Engineer: The target is acyl-homoserine-lactone synthase from Vibrio: MEPVVYIRKYAELSEKQKYEMHTLRYDVFVRRLGWSLNTENQLDIDEYDRPDATFIVIEYQNRVVACWRLLHADTPYMLKHTFPELLQGESFDSHQTIELSRFAVDRKVSKQAPHINFTELLFYLVVQYGFEKGYSDFITPTTTGIERIMRHVGIPNQRIGDGKIRMLEHTKSVALRVPINEALRNWFTNTSINQHRLDRAS

The starting minibinder has 73 residues: MDIDFSDIDLSVLKDYDIEMHFGPDNIRIVAKDKDGNEVTATAKRNNGIGYSLASAMLRLQAKVARARRRRSR

Folding the sequences together gives this model.
């Protein structure tokens, strides 16, 4: 069965999709990362899961296996209202900025389907979304682990605020900015071109 | 040939909801507007996922633009 991607407002996700996404987020943030979230029935739901918030949701074998939340910075977002210590008062053109939060991938399904890299797929999808909608920047509170993966795959990014790593809920965390510019566009196209050329040459 | 995203205007897709199906040989992308109108484009997967997405989005953009011209007026 092939993966299916949905890019939808929360209000337009099915009840099954919502349930499975919130369960996946609970498994990632509460069970694995040890975050002390105020959860009920093993579901990670917070105040940013608004009807108008945008989500990337990936289904594989009829289950939600990956997701990422996109919050327009003209609306409440986590760096400003939950983790201001990562932002250190830095401001952005809120009209042109999207915050990414709640990156989650099902590790068990990823191991069972090694031909599908759901993390890289989420990166490609969110980058395409940014160009499609005409935004200028992504910002994100994230882990140093995700920062390392972004650096490894070559996504241009920089720490914002004072750049210091903070321990948030037992997790080494940073705030990153990803400009939606020519360098990111070159990453998007050149990565696929380079992989294609290497595969054909070997 | 390489696709140059720097010259592409994807703004015609701004008001569409996107759904993507990753098949063994191709990617199929579906754009749905608020009125339920649907436009579909495909691209081969054998060129890497980023290139395949770019190709499918370019084809989708062209189809959406043509469909909007036919419906407008």
């Amino acid at each position: 069965m092939e993966p299916v991607v949905y890019i939808r407002k929360y209000a337009e996700l099915s009840e099954k999709q919502k349930y499975e996404m919130h369960t996946l987020r609970y498994d990632v943030f509460v069970r694995r990362l040890g975050w002390s979230l105020n959860t009920e029935n093993q579901l990670d739901i917070d105040e940013y899961d608004r009807p108008d918030a945008t989500f990337i949701v990936i289904e594989y074998q009829n289950r939600v296996v990956a997701c990422w939340r996109l919050l327009h910075a003209d609306t409440p977002y986590m760096l400003k209202h939950t983790f201001p210590e990562l932002l250190q008062g830095e401001s952005f053109d809120s009209h042109q900025t999207i915050e990414l939060s709640r990156f989650a991938v099902d590790r068990k399904v990823s191991k069972q389907a090694p031909h599908i890299n759901f993390t890289e797929l989420l990166f490609y999808l969110v980058v395409q979304y940014g160009f499609e909608k005409g935004y200028s920047d992504f910002i994100t509170p994230t882990t140093t682990g995700i920062e390392r993966i972004m650096r490894h795959v070559g996504i241009p990014n920089q720490r914002i605020g004072d750049g210091k790593i903070r321990m948030l809920e037992h997790t080494k965390s940073v705030a990153l900015r990803v400009p939606i510019n020519e360098a990111l566009r070159n990453w998007f196209t050149n990565t696929s071109i380079n992989q294609h050329r290497l595969d054909r040459a070997s | 040939m390489d696709i140059d995203f720097s010259d592409i205007d994807l703004s015609v897709l701004k008001d569409y909801d996107i759904e993507m199906h990753f098949g063994p040989d191709n990617i199929r992308i579906v754009a749905k507007d608020k009125d339920g109108n649907e436009v579909t484009a495909t691209a081969k997967r054998n060129n890497g996922i980023g290139y395949s997405l770019a190709s499918a989005m370019l084809r989708l953009q062209a189809k959406v633009a043509r469909a909007r011209r036919r419906r407008s007026r």

Where do they meet?

Analyst: Every structure and binding outcome here is computed, not measured. The binder's first strand pairs with the target's N-terminal segment, binder I18, M20 and F22 making backbone hydrogen bonds to target I7, V5 and P3. The binder's helix lies against target L121, Y124 and Q128, while its opening loop reaches target E132, K133 and the helix carrying R185, F188 and T189.

Engineer: Characterise the binding outcome of D2->N with F5->R.

Analyst: Predicted binding is impaired. Both sit in the binder's opening loop, where D2 has no steady partner and F5 rests against target R185, F188 and T189. The new design has no reliable placement. Arginine may be repelled by target R185, but the two replacements cannot be separated. The starting design remains the parent sequence.

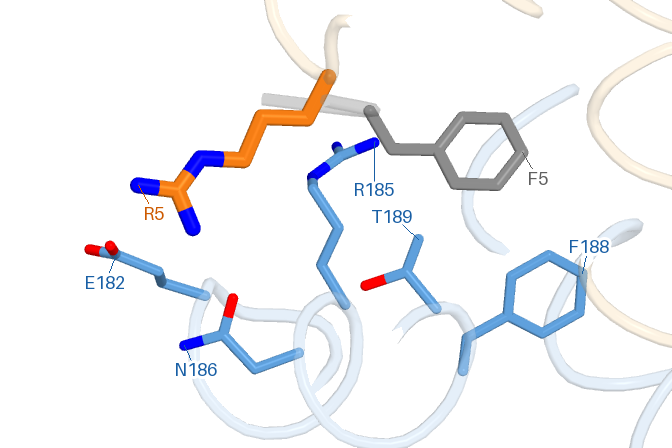
F5->R laid onto the earlier pose near target R185, F188 and T189, with the old side chain gray, the new one orange and target residues blue. These views use one predicted model apiece and draw its polar contacts as dashes; the discussion ignores those that don't recur across predictions.

Engineer: Rate K14->F with Y51->W as positive, negative or null for affinity.

Analyst: Negative, by prediction, so neither is kept. Binder loop residue K14 has a backbone hydrogen bond to target K133, while Y51, on the binder's helix, has no consistent contact. With the two bulkier side chains the binder's position becomes uncertain, and the contacts do not show which is responsible.

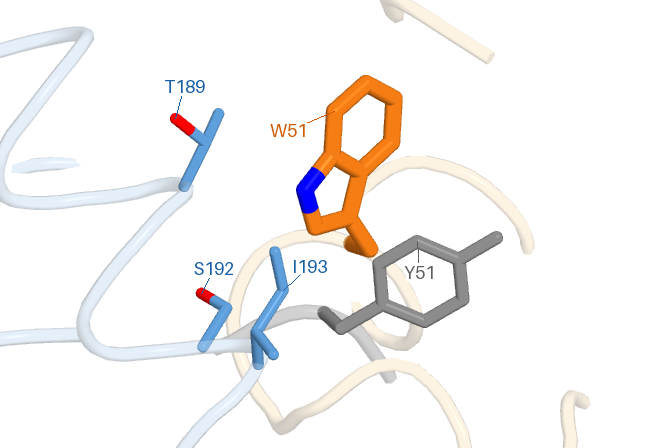
Y51->W beside target T189, S192 and I193.

Engineer: How does F5->K with I18->V look for binding?

Analyst: Poor; modelled binding deteriorates, and the parent sequence stays. Binder I18 bonds through the backbone to target I7 and R8, which valine could in principle also do. Lysine puts a positive charge where the binder's F5 ring meets target R185 and F188. That is a plausible cause, though no dependable complex emerges to support it.

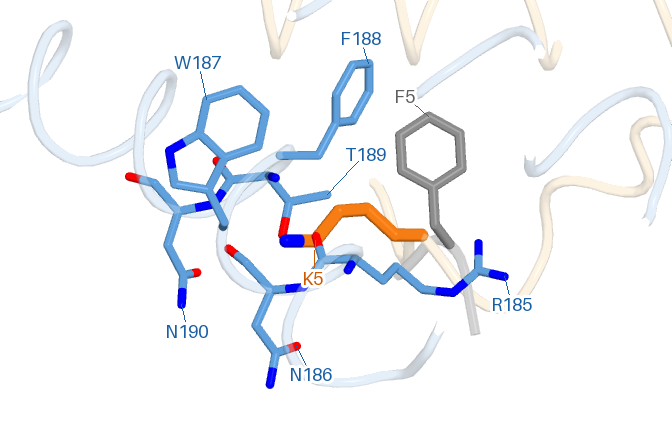
F5->K laid onto the earlier pose, with target R185, F188 and T189.

Engineer: Does F5->Y alone leave affinity intact?

Analyst: No, predicted affinity drops, and the design is set aside. Tyrosine adds only a hydroxyl to the ring lying against target R185, F188 and T189, yet the binder no longer docks convincingly. I infer that this patch has little room for the hydroxyl or offers it no hydrogen-bond partner.

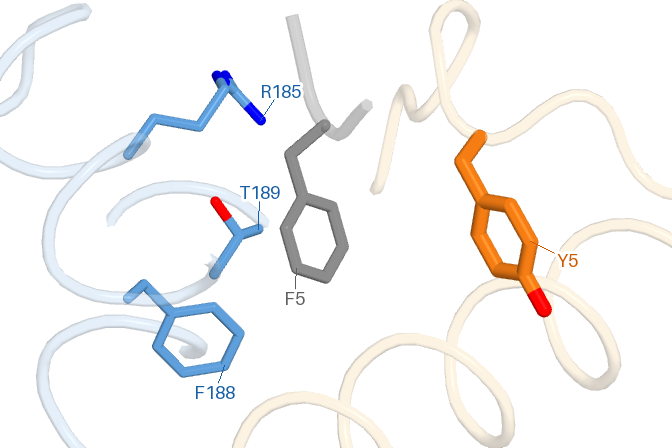
F5->Y laid onto the earlier pose, beside target R185, F188 and T189.

Engineer: Is the binder worse after F5->M than the parent sequence?

Analyst: No, it is predicted to bind about the same. Methionine retains target R185 and F188, gives up T189 and reaches Q128 and F131, while binder M57 loses its contact with target Q128. A flexible nonpolar chain apparently can stand in for the ring. With no gain, F5 stays.

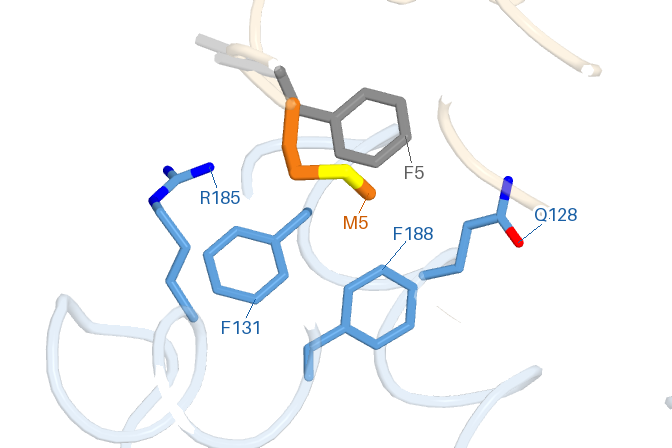
F5->M with target Q128, F131, R185 and F188, the old binder laid onto the new pose.

Engineer: Is K14->D with I18->L a favourable change?

Analyst: Yes, predicted binding is far better. Binder D14 forms a salt bridge with target K133 in place of the old backbone hydrogen bond, although it also sits near the like charge of target E132. Binder L18 loses the backbone bonds to target I7 and R8 and only grazes V5, Y6 and I7.

Elsewhere, binder F5 gains target Q128, binder F22 takes over target L125 from binder M20, and binder E19 gains target V4 but loses its salt bridge to target R8. The charge reversal is an attractive explanation, but neither replacement is isolated. Both enter the parent sequence.

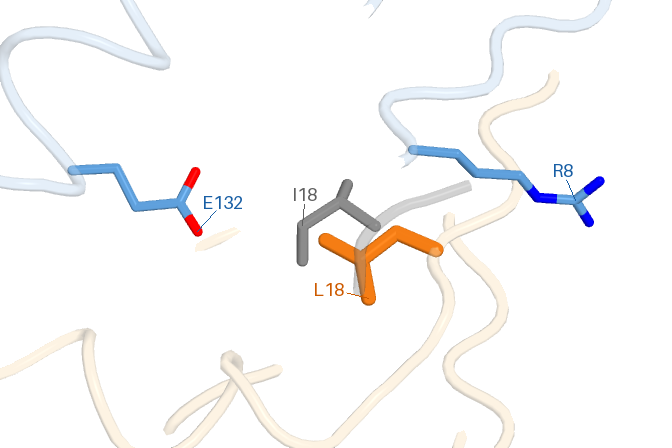
I18->L with target R8 and E132.

Engineer: Characterise the outcome of L53->V.

Analyst: Binding is predicted to be severely impaired. In the parent sequence, L53 extends from the binder's helix onto target L125 and Q128; with valine, no trustworthy arrangement appears. Valine is shorter and branches near the backbone, so it may fall short of that surface and suit the helix less well. L53 stays.

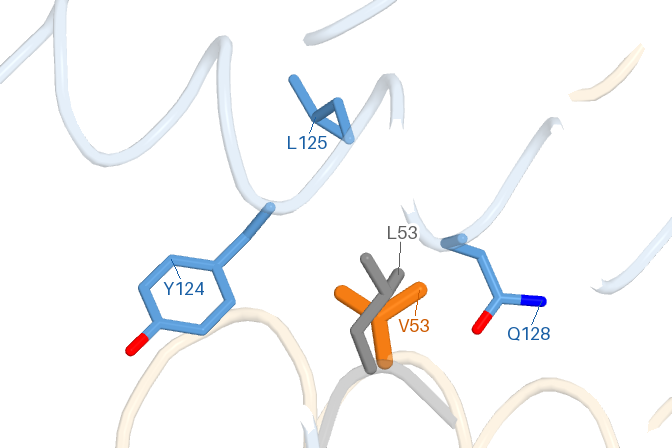
L53->V laid onto the earlier pose, with target Y124, L125 and Q128.

Engineer: How do you rate N47->S with L53->R for affinity?

Analyst: Strongly negative in the prediction, so both are dropped. Binder loop residue N47 touches target T191 in the parent sequence, but the new design cannot be placed reliably. Setting arginine's charge against target L125 is probably costly, and shortening binder residue 47 may contribute.

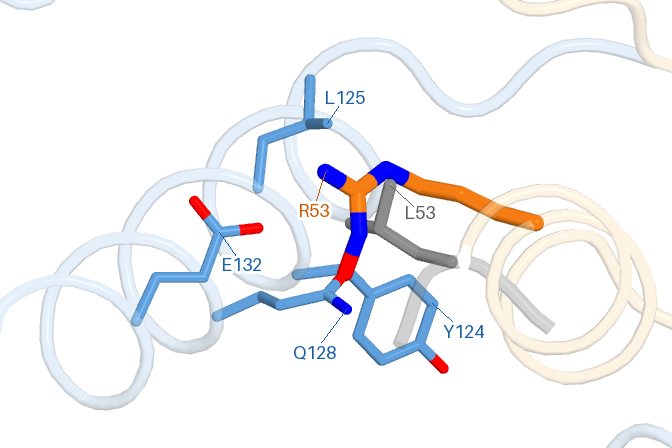
L53->R with target Y124, L125, Q128 and E132.

Engineer: How does G23->H with L53->F look?

Analyst: Very poor; computed binding deteriorates sharply, and neither is kept. Binder G23 only brushes target E2, and the new design's contacts are uncertain. Phenylalanine may be too bulky against target L125 and Q128, or the binder loop may need glycine's flexibility. Smaller, charged and aromatic residues at binder position 53 all accompany large losses, suggesting that leucine's shape matters.

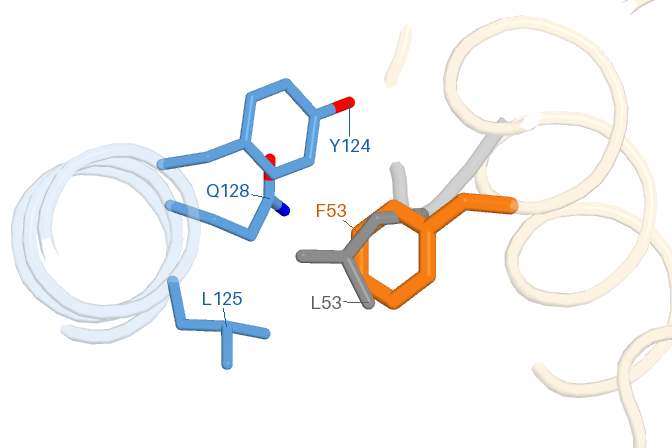
L53->F with target Y124, L125 and Q128.

Engineer: Does F5->M with F22->H leave affinity intact?

Analyst: No, expected affinity falls steeply, and the parent sequence stands. There, binder F5 meets target Q128, F131, R185 and F188, while binder F22 bonds to the backbone of target P3 and nestles among P3, V5, L121 and L125. The new design finds no settled position. Since F5->M is neutral in the starting design, polar histidine in that greasy cluster is the likelier cause.

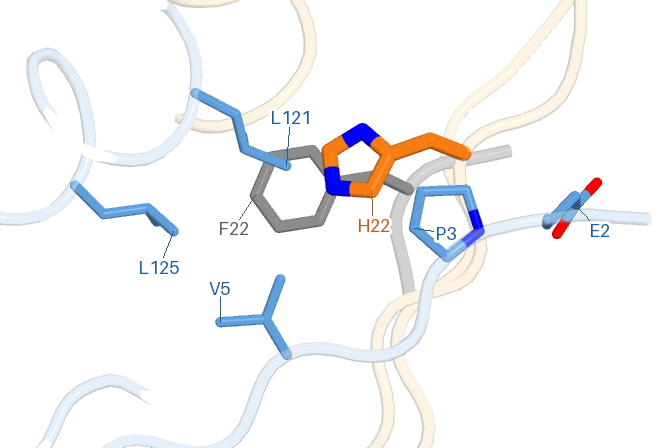
F22->H among target P3, V5, L121 and L125.

Engineer: Is the binder worse after L10->P?

Analyst: No, it is predicted to bind better. Binder L10 leans on target E132, whereas proline only skims E132 and K133. Binder D14 is no longer close to the like charge of target E132, and target E2 gains a contact with binder H21 and a salt bridge with binder R28. Binder F5 and M57 lose target Q128 and E132, respectively. Proline may help by stiffening or redirecting the loop, and it joins the parent sequence.

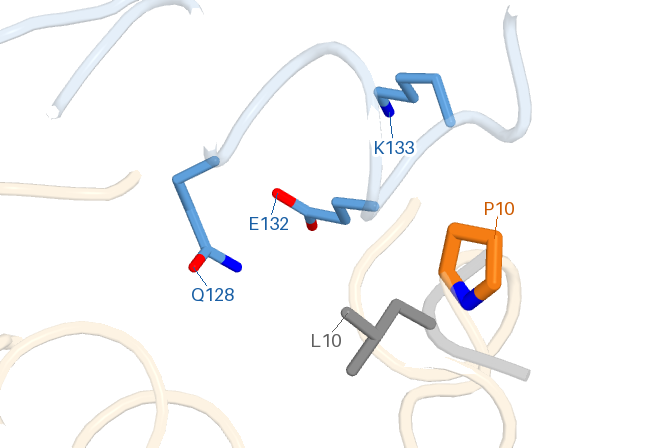
L10->P near target Q128, E132 and K133.

Engineer: Is I49->L with A54->Y favourable?

Analyst: Yes, favourable for modelled binding, and both carry forward. On the binder's helix, I49 touches only target Y124, while L49 also covers E120 and L121. Binder A54 hardly reaches target Q128 and F188, whereas Y54 has a backbone hydrogen bond with Q128. Binder I3 gains a backbone bond to target R185 and contact with F188, although binder H21 and R28 lose target E2. Fuller coverage of the target's helices may explain the gain, which belongs to the pair.

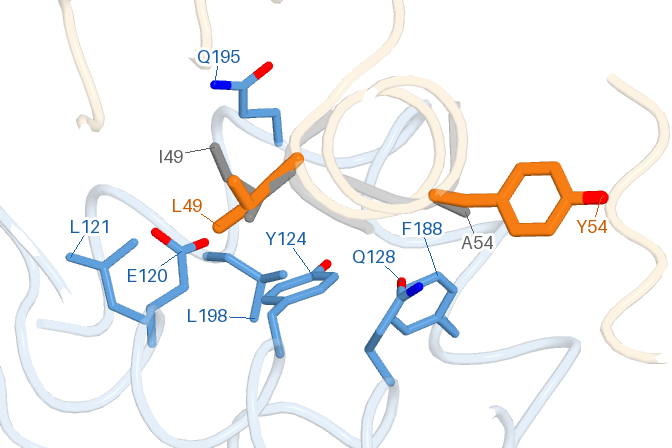
I49->L and A54->Y with target E120, L121, Y124, Q128 and F188.

Engineer: Characterise the outcome of D17->K with L60->V.

Analyst: Predicted binding improves, so both are kept. On the binder's first strand, D17 has a salt bridge with target R8; K17 instead lies against R8 and E12, and binder L18 gains a backbone hydrogen bond to target R8. Lysine may suit the nearby acidic E12. Binder helix position 60 has no lasting target contact before or after, but an indirect contribution remains possible.

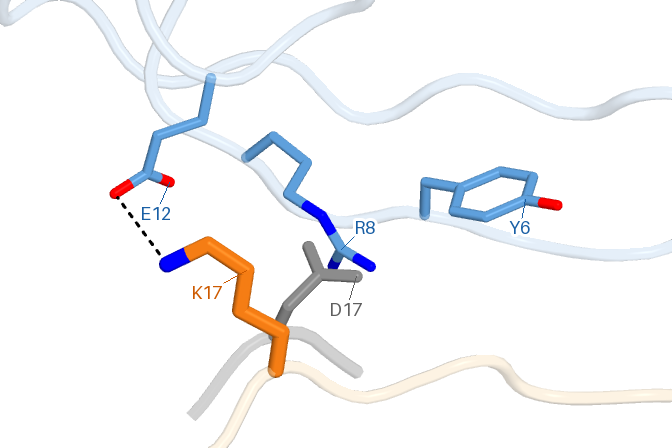
D17->K with target Y6, R8 and E12.

Engineer: Rate Y51->R as positive, negative or null.

Analyst: Null for predicted affinity. Binder Y51 makes only glancing contact with target F188, while arginine rests on target T189 and hydrogen-bonds to its backbone. The cost of ordering and desolvating arginine may offset that bond. Y51 stays.

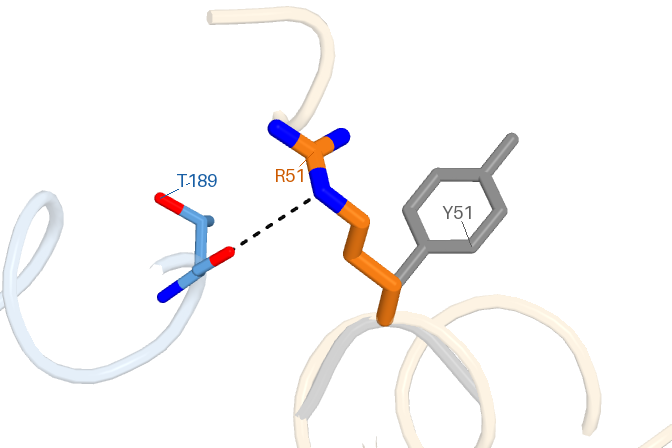
Y51->R beside target T189.

Engineer: How does D2->E look for binding?

Analyst: Unremarkable, with computed binding essentially unchanged. Neither acid at this binder loop position engages the target steadily, so the extra length seems to offer nothing. The parent sequence keeps D2.

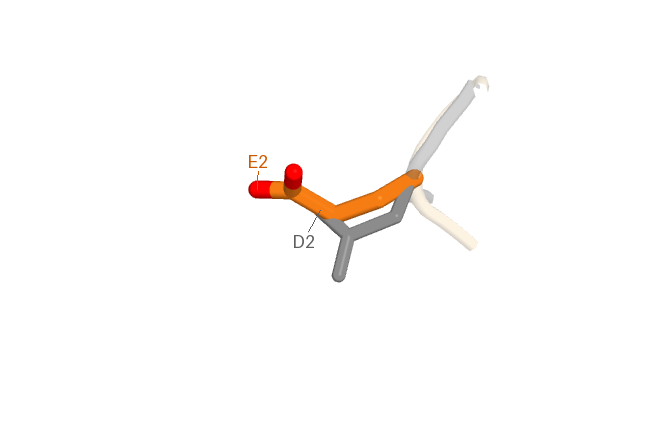
D2->E, with no target residue close enough to be drawn.

Engineer: Which design is best overall?

Analyst: The one carrying L10->P, K14->D, D17->K, I18->L, I49->L, A54->Y and L60->V. Its interface is confidently modelled, and it is predicted to bind far better than the start: MDIDFSDIDPSVLDDYKLEMHFGPDNIRIVAKDKDGNEVTATAKRNNGLGYSLYSAMLRVQAKVARARRRRSR

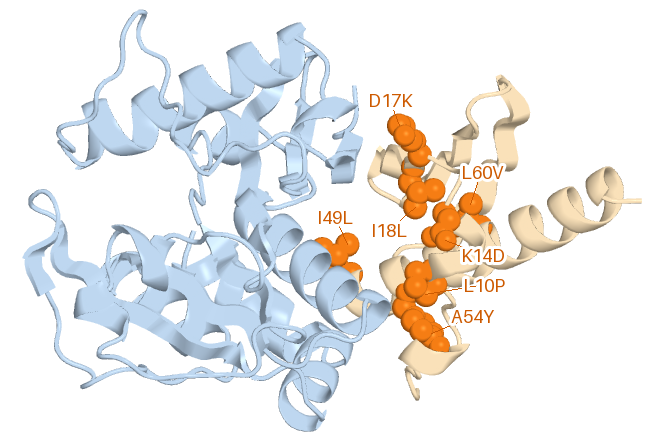
The whole final complex, target pale blue and binder pale orange, with side chains that differ from the start as orange spheres.

Engineer: What does this target want from a binder?

Analyst: The predictions favour a strand pairing with target P3 and V5 through binder F22 and M20, supported by closely fitting nonpolar side chains. That means phenylalanine at binder position 22 against target V5, I116 and L121, leucine at binder 53 against target Y124, L125 and Q128, and phenylalanine at binder 5 beside target F188, where methionine also serves in the starting design.

Around that core, they favour binder P10 and, with evidence only from paired replacements, binder D14 with L18, L49 with Y54, and K17 with V60. They argue against tyrosine at binder position 5 and valine at 53. Less directly, they also discourage positive charge at either position, an aromatic ring at 53 and histidine at 22.